Side-chain changes in a nanobody designed against a clostridial helix-turn-helix protein

The target was a helix-turn-helix domain-containing protein from Clostridia, or possibly one domain of it. The site combined helices and loops, with hydrophobic, polar and charged side chains.

Target sequence: MEIYERIKRLRKNTLHLSQTEFGQRLGVSRSVIANIELNVLARPDQKEPLYKLICKEFHVNYDWLISGKGQPFSEDLEEDEYVRATAEIDIKDPKARRAIIDYWHLTNEDKELFWKFMDRFAKKEQED

Starting nanobody sequence: EVQLVESGGGLVQAGGSLRLSCVASGITISTAFIAWYRQPPGNERDWVATILPSFILYADSVKGRFTVSRDNAKNTLYLQMNSLEPEDTATYYCWDENRGIWGQGTLVTVSS

Computed backbone of the complex, before any changes:
């Protein structure tokens, strides 16, 4: 089964979405969806970003989309816990919410220093 | 071993409500792609609803009447069915897309 056939089956048979609805969730037109499902999208540099976007938006394993190997959908437990924790933080823990924002704005060097500090803190807790 | 076990079916009058359960073992409901399907007597299975970690999809025929939810602590998926119609009469199944596994089904009969 080719990539474009897997995309069509994913959209139509598994997700039960129209081309318009599928495109809306991906931020692309119905025509882009139609073209990729017919394997007529002309530019190779447009295909791969769209494949990655499909995987991100619908929790699809990239290796499965490209090669058909493995399970279609990701069951990443760490990601699920992350989503739940950040929702709780947004509502109940403004200090933690601010810390996440502050970390995101750090330079790569400062992020590296931050983790060196956190490693010391975590090791200190374990030695308790 | 992965198993899906549906329950909560029964006889209900048109306009009534019923809640179906799908208890999972061997998989984690909060991260799985699970769908509800139904098979009316003598007909093919029809898609009803799908739950993914980040969103829920419903068939047009059940939108506004049926609601999918989860209880992660009980590893259970629910289908709340309101404003039931005789056309909703079917055996209702859970489906795990990744593993290609069906539950045994639970029969819902809606009388007029």
């Amino acid at each position: 089964m080719e990539i474009y056939e897997r995309i069509k089956r994913l959209r139509k048979n598994t997700l039960h979405l129209s081309q318009t609805e599928f495109g809306q969730r991906l931020g692309v037109s119905r025509s882009v969806i139609a073209n990729i499902e017919l394997n007529v999208l002309a530019r190779p540099d447009q295909k791969e970003p769209l494949y990655k976007l499909i995987c991100k938006e619908f929790h699809v394993n990239y290796d499965w989309l490209i090669s058909g190997k493995g399970q279609p959908f990701s069951e990443d437990l760490e990601e699920d816990e992350y989503v739940r924790a950040t929702a709780e933080i947004d509502i109940k823990d403004p200090k933690a919410r601010r810390a996440i924002i502050d970390y995101w704005h750090l330079t790569n060097e400062d992020k590296e220093l931050f983790w060196k500090f956190m490693d010391r803190f975590a090791k200190k807790e374990q030695e308790d | 071993e992965v198993q899906l076990v549906e329950s909560g079916g029964g006889l209900v009058q048109a306009g009534g409500s019923l809640r179906l359960s799908c208890v999972a073992s061997g998989i984690t409901i909060s991260t799985a792609f699970i769908a509800w399907y139904r098979q009316p007597p003598g007909n093919e299975r029809d898609w009803v609803a799908t739950i993914l970690p980040s969103f829920i999809l419903y068939a047009d025929s059940v939108k506004g009447r049926f609601t999918v939810s989860r209880d992660n602590a009980k590893n259970t998926l629910y289908l709340q069915m309101n404003s039931l119609e005789p056309e909703d009469t079917a055996t209702y199944y859970c489906w795990d897309e990744n593993r290609g596994i069906w539950g045994q089904g639970t029969l819902v009969t809606v009388s007029s």

All structures and outcomes were computed, and none was measured experimentally. Numbering was sequential along each chain, not by an antibody scheme. Each variant was compared with the parent sequence, the best design up to that point.

Variant L52R/R99D changed the nanobody's L52 in CDR2, which grazed target F58, H59 and F73, and R99 in CDR3, which formed a salt bridge with target E75. The modelled interface deteriorated sharply, leaving no reliable pose. Charge beside aromatic rings, or an acid facing E75, may have been responsible.

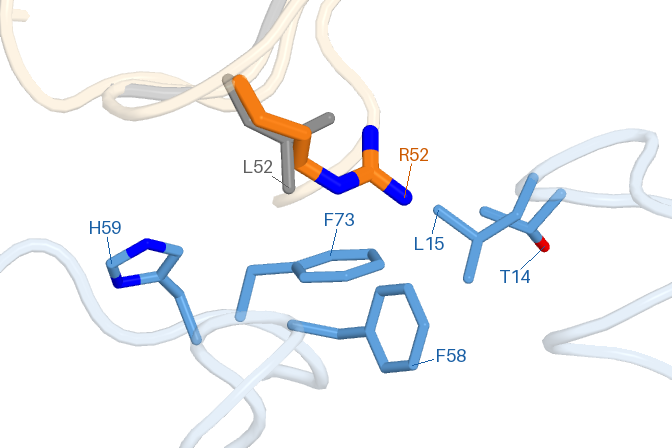
L52R overlaid on the parent pose near target F58, H59 and F73, with the old side chain gray, the new one orange and target residues blue. Here and below, any dashes link polar atoms that lie close in one sampled model; only those that persist from model to model count as bonds in the text.

In F33Y/F55M/R99T, the original F33 in CDR1 lay against target T14, L15 and F73, F55 in CDR2 against R25 and F58, and R99 paired with E75. This variant was far less likely to bind, by the model. Y33 and M55 kept those contacts, and Y33 added a hydrogen bond to the target's F58 backbone. T99 made no stable contact, suggesting that the lost salt bridge contributed.

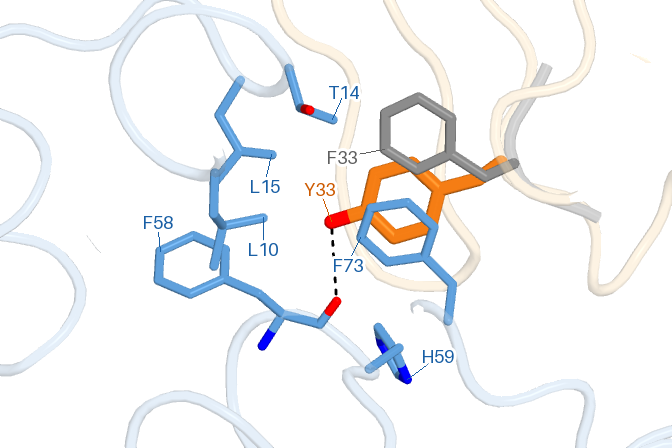
F33Y beside target T14, L15, F58 and F73.

L52F/P53R replaced two CDR2 residues that only brushed the target, both near its H59. The modelled interface improved, and this became the parent sequence. F52 packed against target H59 and F73, while R53 contacted H59 and L77, hydrogen-bonded to the S74 backbone and formed a salt bridge with D80. Together, the larger side chains probably filled loose space and complemented an acidic surface.

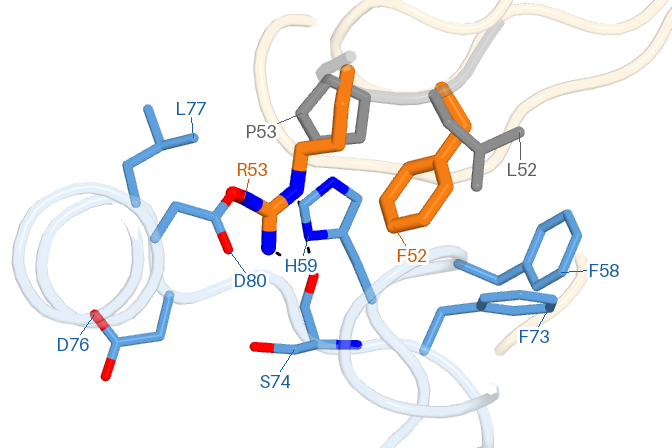
L52F/P53R among target H59, F73, S74, L77 and D80.

F55H/E97S/N98Y altered F55, now against target E57 and F58, and two CDR3 residues. E97 contacted target T14 and F73, hydrogen-bonding to T14; N98 touched Q71 and F73 and hydrogen-bonded to E75 and the F73 backbone. By the model, binding became much less likely. No dependable pose emerged, perhaps because CDR3 lost its hydrogen bonds.

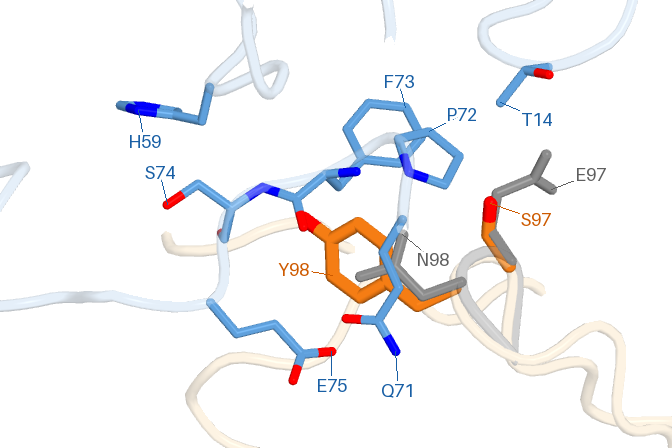
E97S/N98Y overlaid on the parent pose near target T14, F73 and E75.

R53Q/F55H/N98D changed the arginine paired with target D80, the ring against F58 and the amide bonded to F73 and E75. The modelled interface deteriorated severely, and the placement was uncertain. Glutamine could not form a salt bridge, and aspartate may have repelled E75.

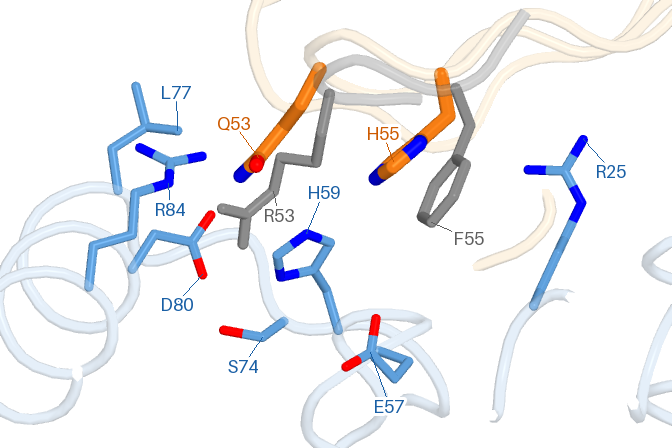
R53Q/F55H overlaid on the parent pose near target E57, H59 and D80.

F52S/F55D/N98S substituted the rings resting on target H59, F73 and F58, along with the asparagine beside E75. The variant was much less likely to bind, by the model, and lacked a trustworthy pose. Smaller side chains plausibly left both packing and hydrogen bonds unsatisfied.

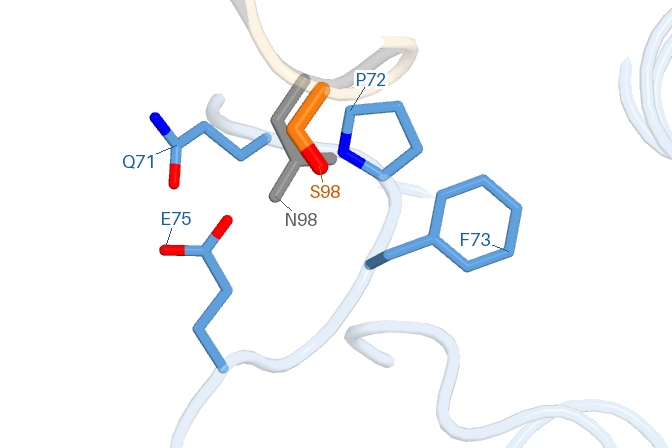
N98S overlaid on the parent pose near target Q71, F73 and E75.

F52Y/L57I/N98P involved F52 against target H59 and F73, CDR2 residue L57 lightly touching L15 and R25, and N98 bonded to F73 and E75. A large deterioration of the modelled interface followed, with no convincing pose. Proline cannot donate hydrogen bonds and may have distorted CDR3, though it was not tested alone.

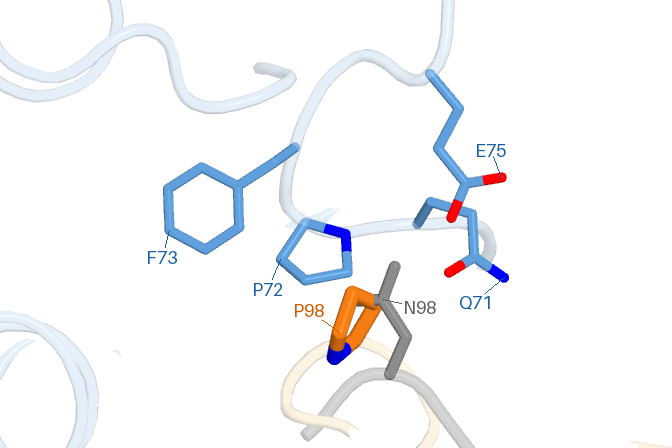
N98P near target Q71, P72, F73 and E75.

S30R changed a CDR1 serine that had no stable target contact. The modelled interface was about as good as before, and the parent sequence was retained. R30 formed salt bridges with target D80 and E81 but also approached R84, whose positive charge may have offset the gain.

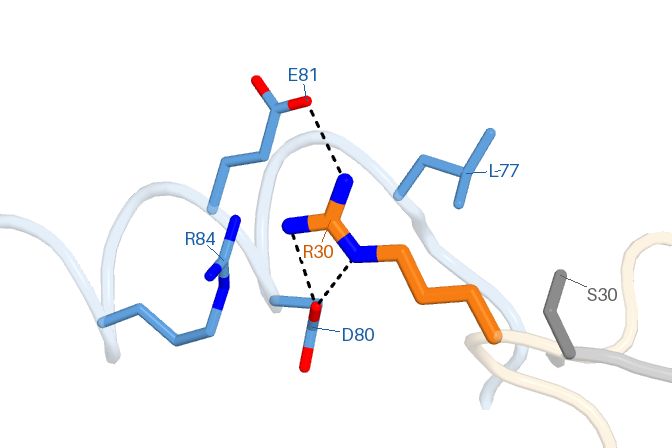
S30R beside target D80, E81 and R84.

T31N/E97N/N98F replaced T31 in CDR1, which rested on target E75 and L77, and the CDR3 pair bonded to T14, F73 and E75. The model made binding far less likely and found no reliable pose. Phenylalanine could not reproduce the hydrogen bonds of N98, one possible cause.

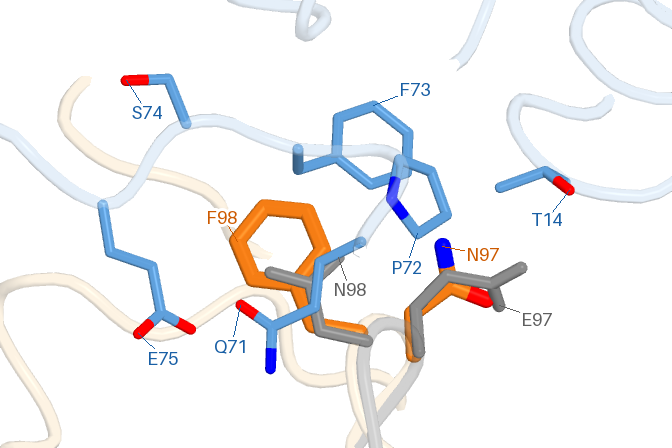
E97N/N98F overlaid on the parent pose near target T14, F73 and E75.

N98Q lengthened by one methylene the amide that bonded to target E75 and the F73 backbone. The modelled interface deteriorated drastically, and no credible pose remained. Since the chemistry was preserved, the position apparently required the exact reach of asparagine.

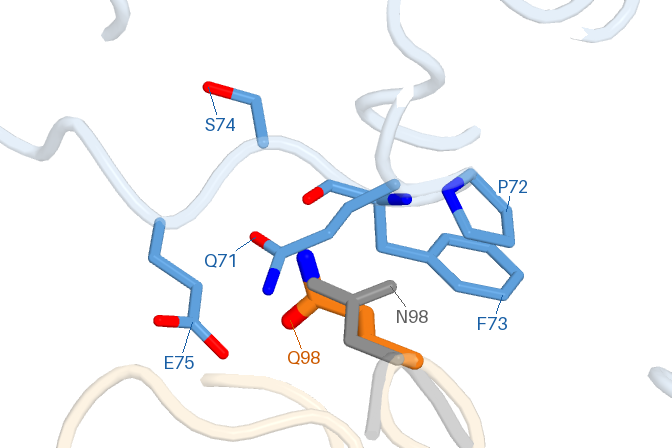
N98Q overlaid on the parent pose near target Q71, F73 and E75.

I29V/S30R/F52H changed two CDR1 residues without stable target contacts and the ring against target H59 and F73. This variant was more likely to bind, by the model, and became the parent sequence. V29 stayed clear of the target, while R30 packed against L77 and E81 and paired with D80 and E81. H52 kept the ring contacts and hydrogen-bonded to the target's H59 backbone. Because S30R alone had been neutral, histidine or the combination probably mattered.

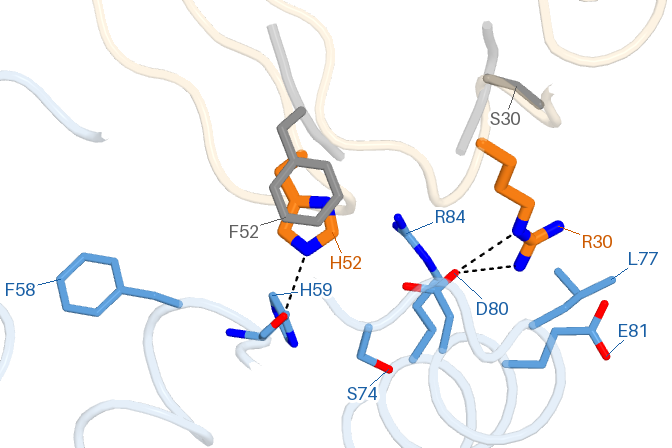
S30R/F52H near target H59, L77, D80 and E81.

R30D reversed the charge facing target D80 and E81. The modelled interface deteriorated. D30 only grazed target L77, and the nanobody's R53 lost a salt bridge to E79 gained in the preceding variant. The acidic patch seemed to disfavor another acid.

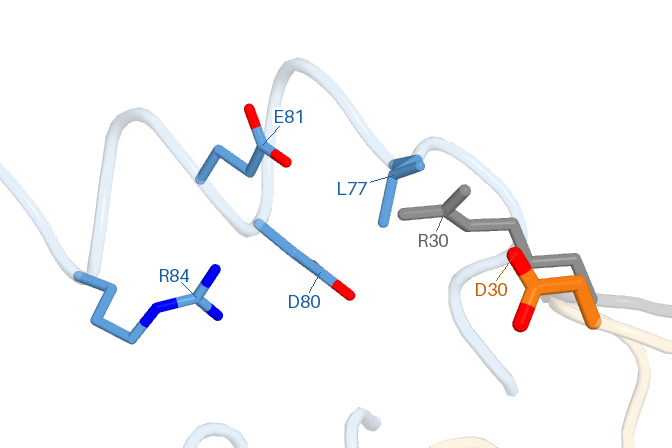
R30D near target L77, D80, E81 and R84.

L57N replaced a leucine that by then packed against target L15 and L17. Binding became more likely, by the model, and the change entered the parent sequence. N57 hydrogen-bonded to the backbone of target L15 and H16, and the nanobody's F55 now contacted L17. Its H52 switched backbone partners from H59 to S74, while framework Y37 lost a hydrogen bond to H16. A small amide apparently suited this exposed backbone better than leucine.

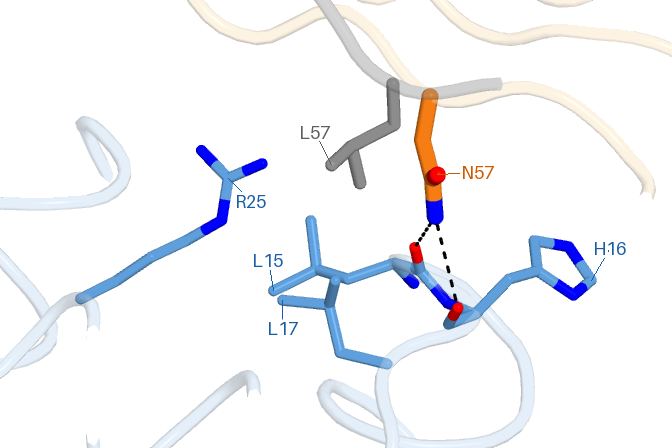
L57N beside target L15, H16 and L17.

T31R/R53L/N98W changed T31, against target E75, L77 and D80; R53, bonded to S74 and E79; and N98, bonded to F73 and E75. The modelled interface deteriorated greatly. R31 paired with target D80, but L53 kept only the H59 contact, and W98 lay instead against R9, L10, T14, W64 and P72. The new contacts seemingly could not compensate for the lost polar ones.

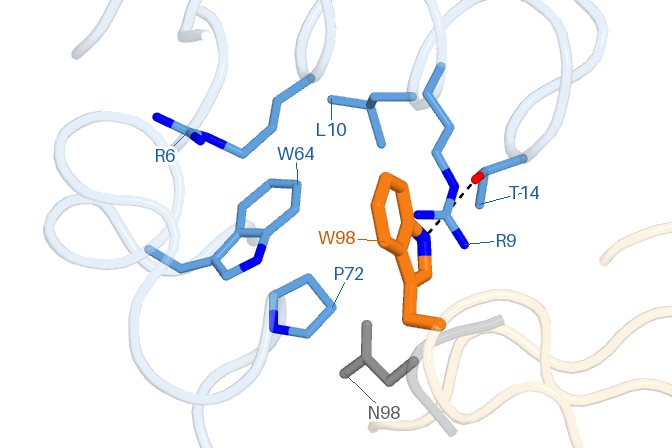
N98W near target R9, T14, W64 and P72, with the parent overlaid on the new pose.

In R53H/F55W/R99K, the original arginines paired with target E79 and E75, and F55 contacted L15, L17, R25 and F58. The variant was less likely to bind, by the model. H53 hydrogen-bonded to target S74 and D80, but W55 missed F58 and K99 merely brushed Q71. Losing both salt bridges offered a plausible explanation.

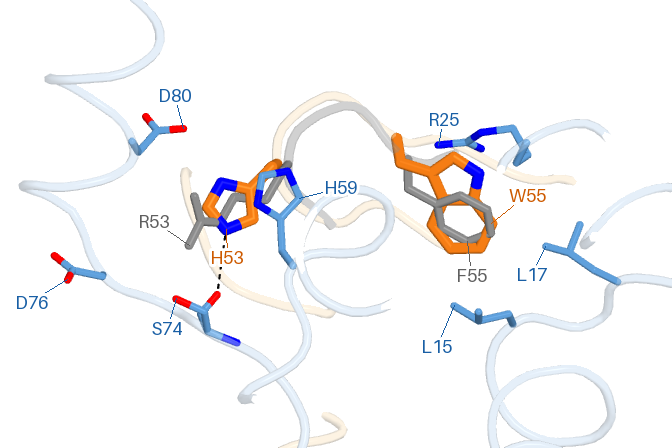
R53H/F55W near target L15, R25, S74 and D80.

F55I/N57Y/D96E altered the same F55, the N57 bonded to target L15 and H16, and D96 in CDR3, near the like-charged E75. The modelled interface deteriorated. I55 touched only target F58, Y57 packed against L15 and L17 but lost the H16 bond, and E96 remained near E75. Reduced packing at position 55 may have contributed.

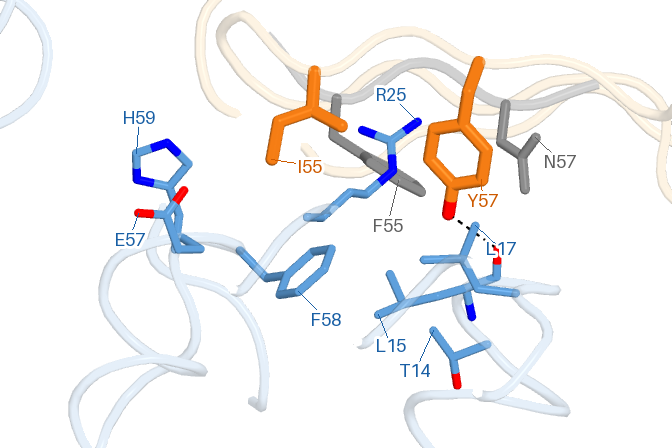
F55I/N57Y near target L15, L17 and F58.

T31V removed the hydroxyl from a residue that contacted target E75, L77 and D80 and hydrogen-bonded to the E75 backbone. By the model, binding was about equally likely, and the parent sequence stood. V31 kept the packing without the bond, suggesting that shape mattered more.

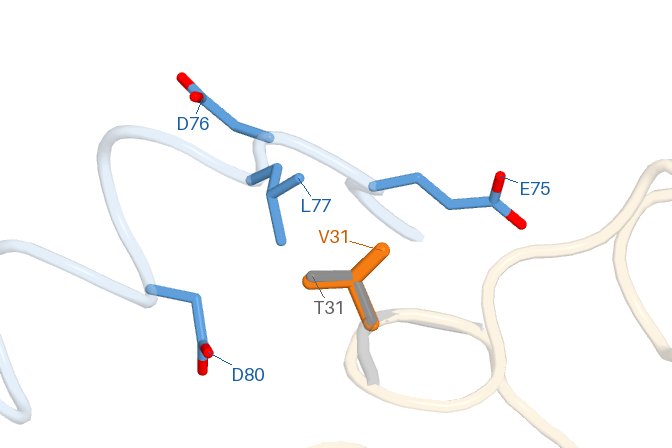
T31V beside target E75, L77 and D80.

F33L replaced the ring against target T14, L15 and F73. The modelled interface was essentially unchanged, and the change was not adopted. L33 kept T14 and F73 but lost L15, so an aromatic ring appeared dispensable.

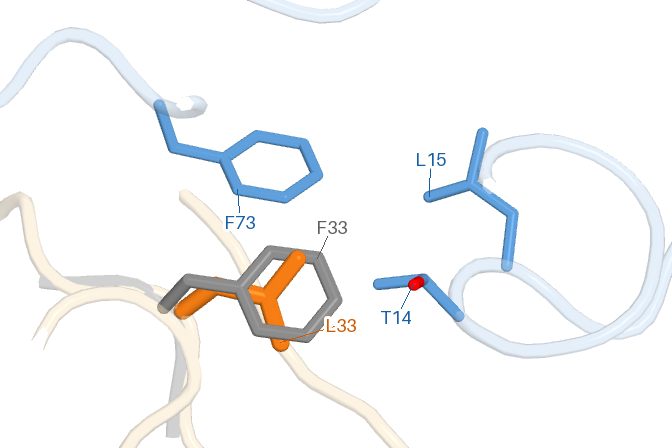
F33L beside target T14, L15 and F73.

The best design carried I29V/S30R/L52H/P53R/L57N. Its interface was confidently predicted, and it was far more likely to bind than the starting nanobody, by the model.

Final nanobody sequence: EVQLVESGGGLVQAGGSLRLSCVASGITVRTAFIAWYRQPPGNERDWVATIHRSFINYADSVKGRFTVSRDNAKNTLYLQMNSLEPEDTATYYCWDENRGIWGQGTLVTVSS

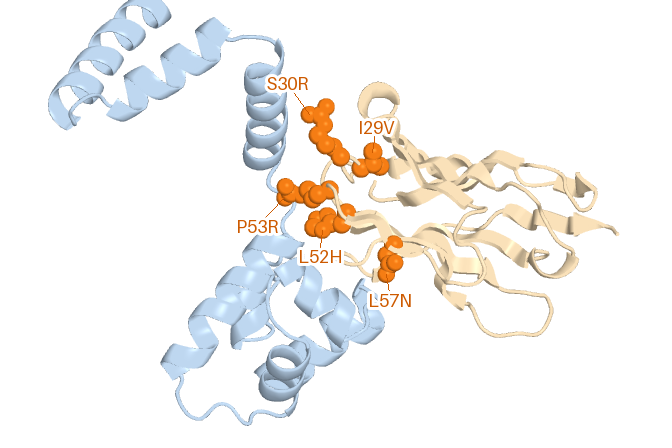
The final complex, with the target pale blue, the nanobody pale orange and the changed side chains as orange spheres.

Overall, the predictions favored short amides at two nanobody positions: N98 against target F73 and E75, and N57 against the L15–H16 backbone. Every variant replacing N98 fared far worse, although only glutamine was tested alone. They also favored arginines facing the target's acidic stretch, with R99 at E75, R53 at E79 and, less decisively, R30 at D80 and E81.

The preferred packing came from H52 against target H59 and F73, and F55 against L15, L17, R25 and F58, though these preferences and those for R53 and R99 rested on combined changes. Position 31 accepted threonine or valine, and position 33 phenylalanine or leucine. The predictions argued against adding acids opposite the acidic stretch, even slightly lengthening N98, or trading established polar contacts for bulk.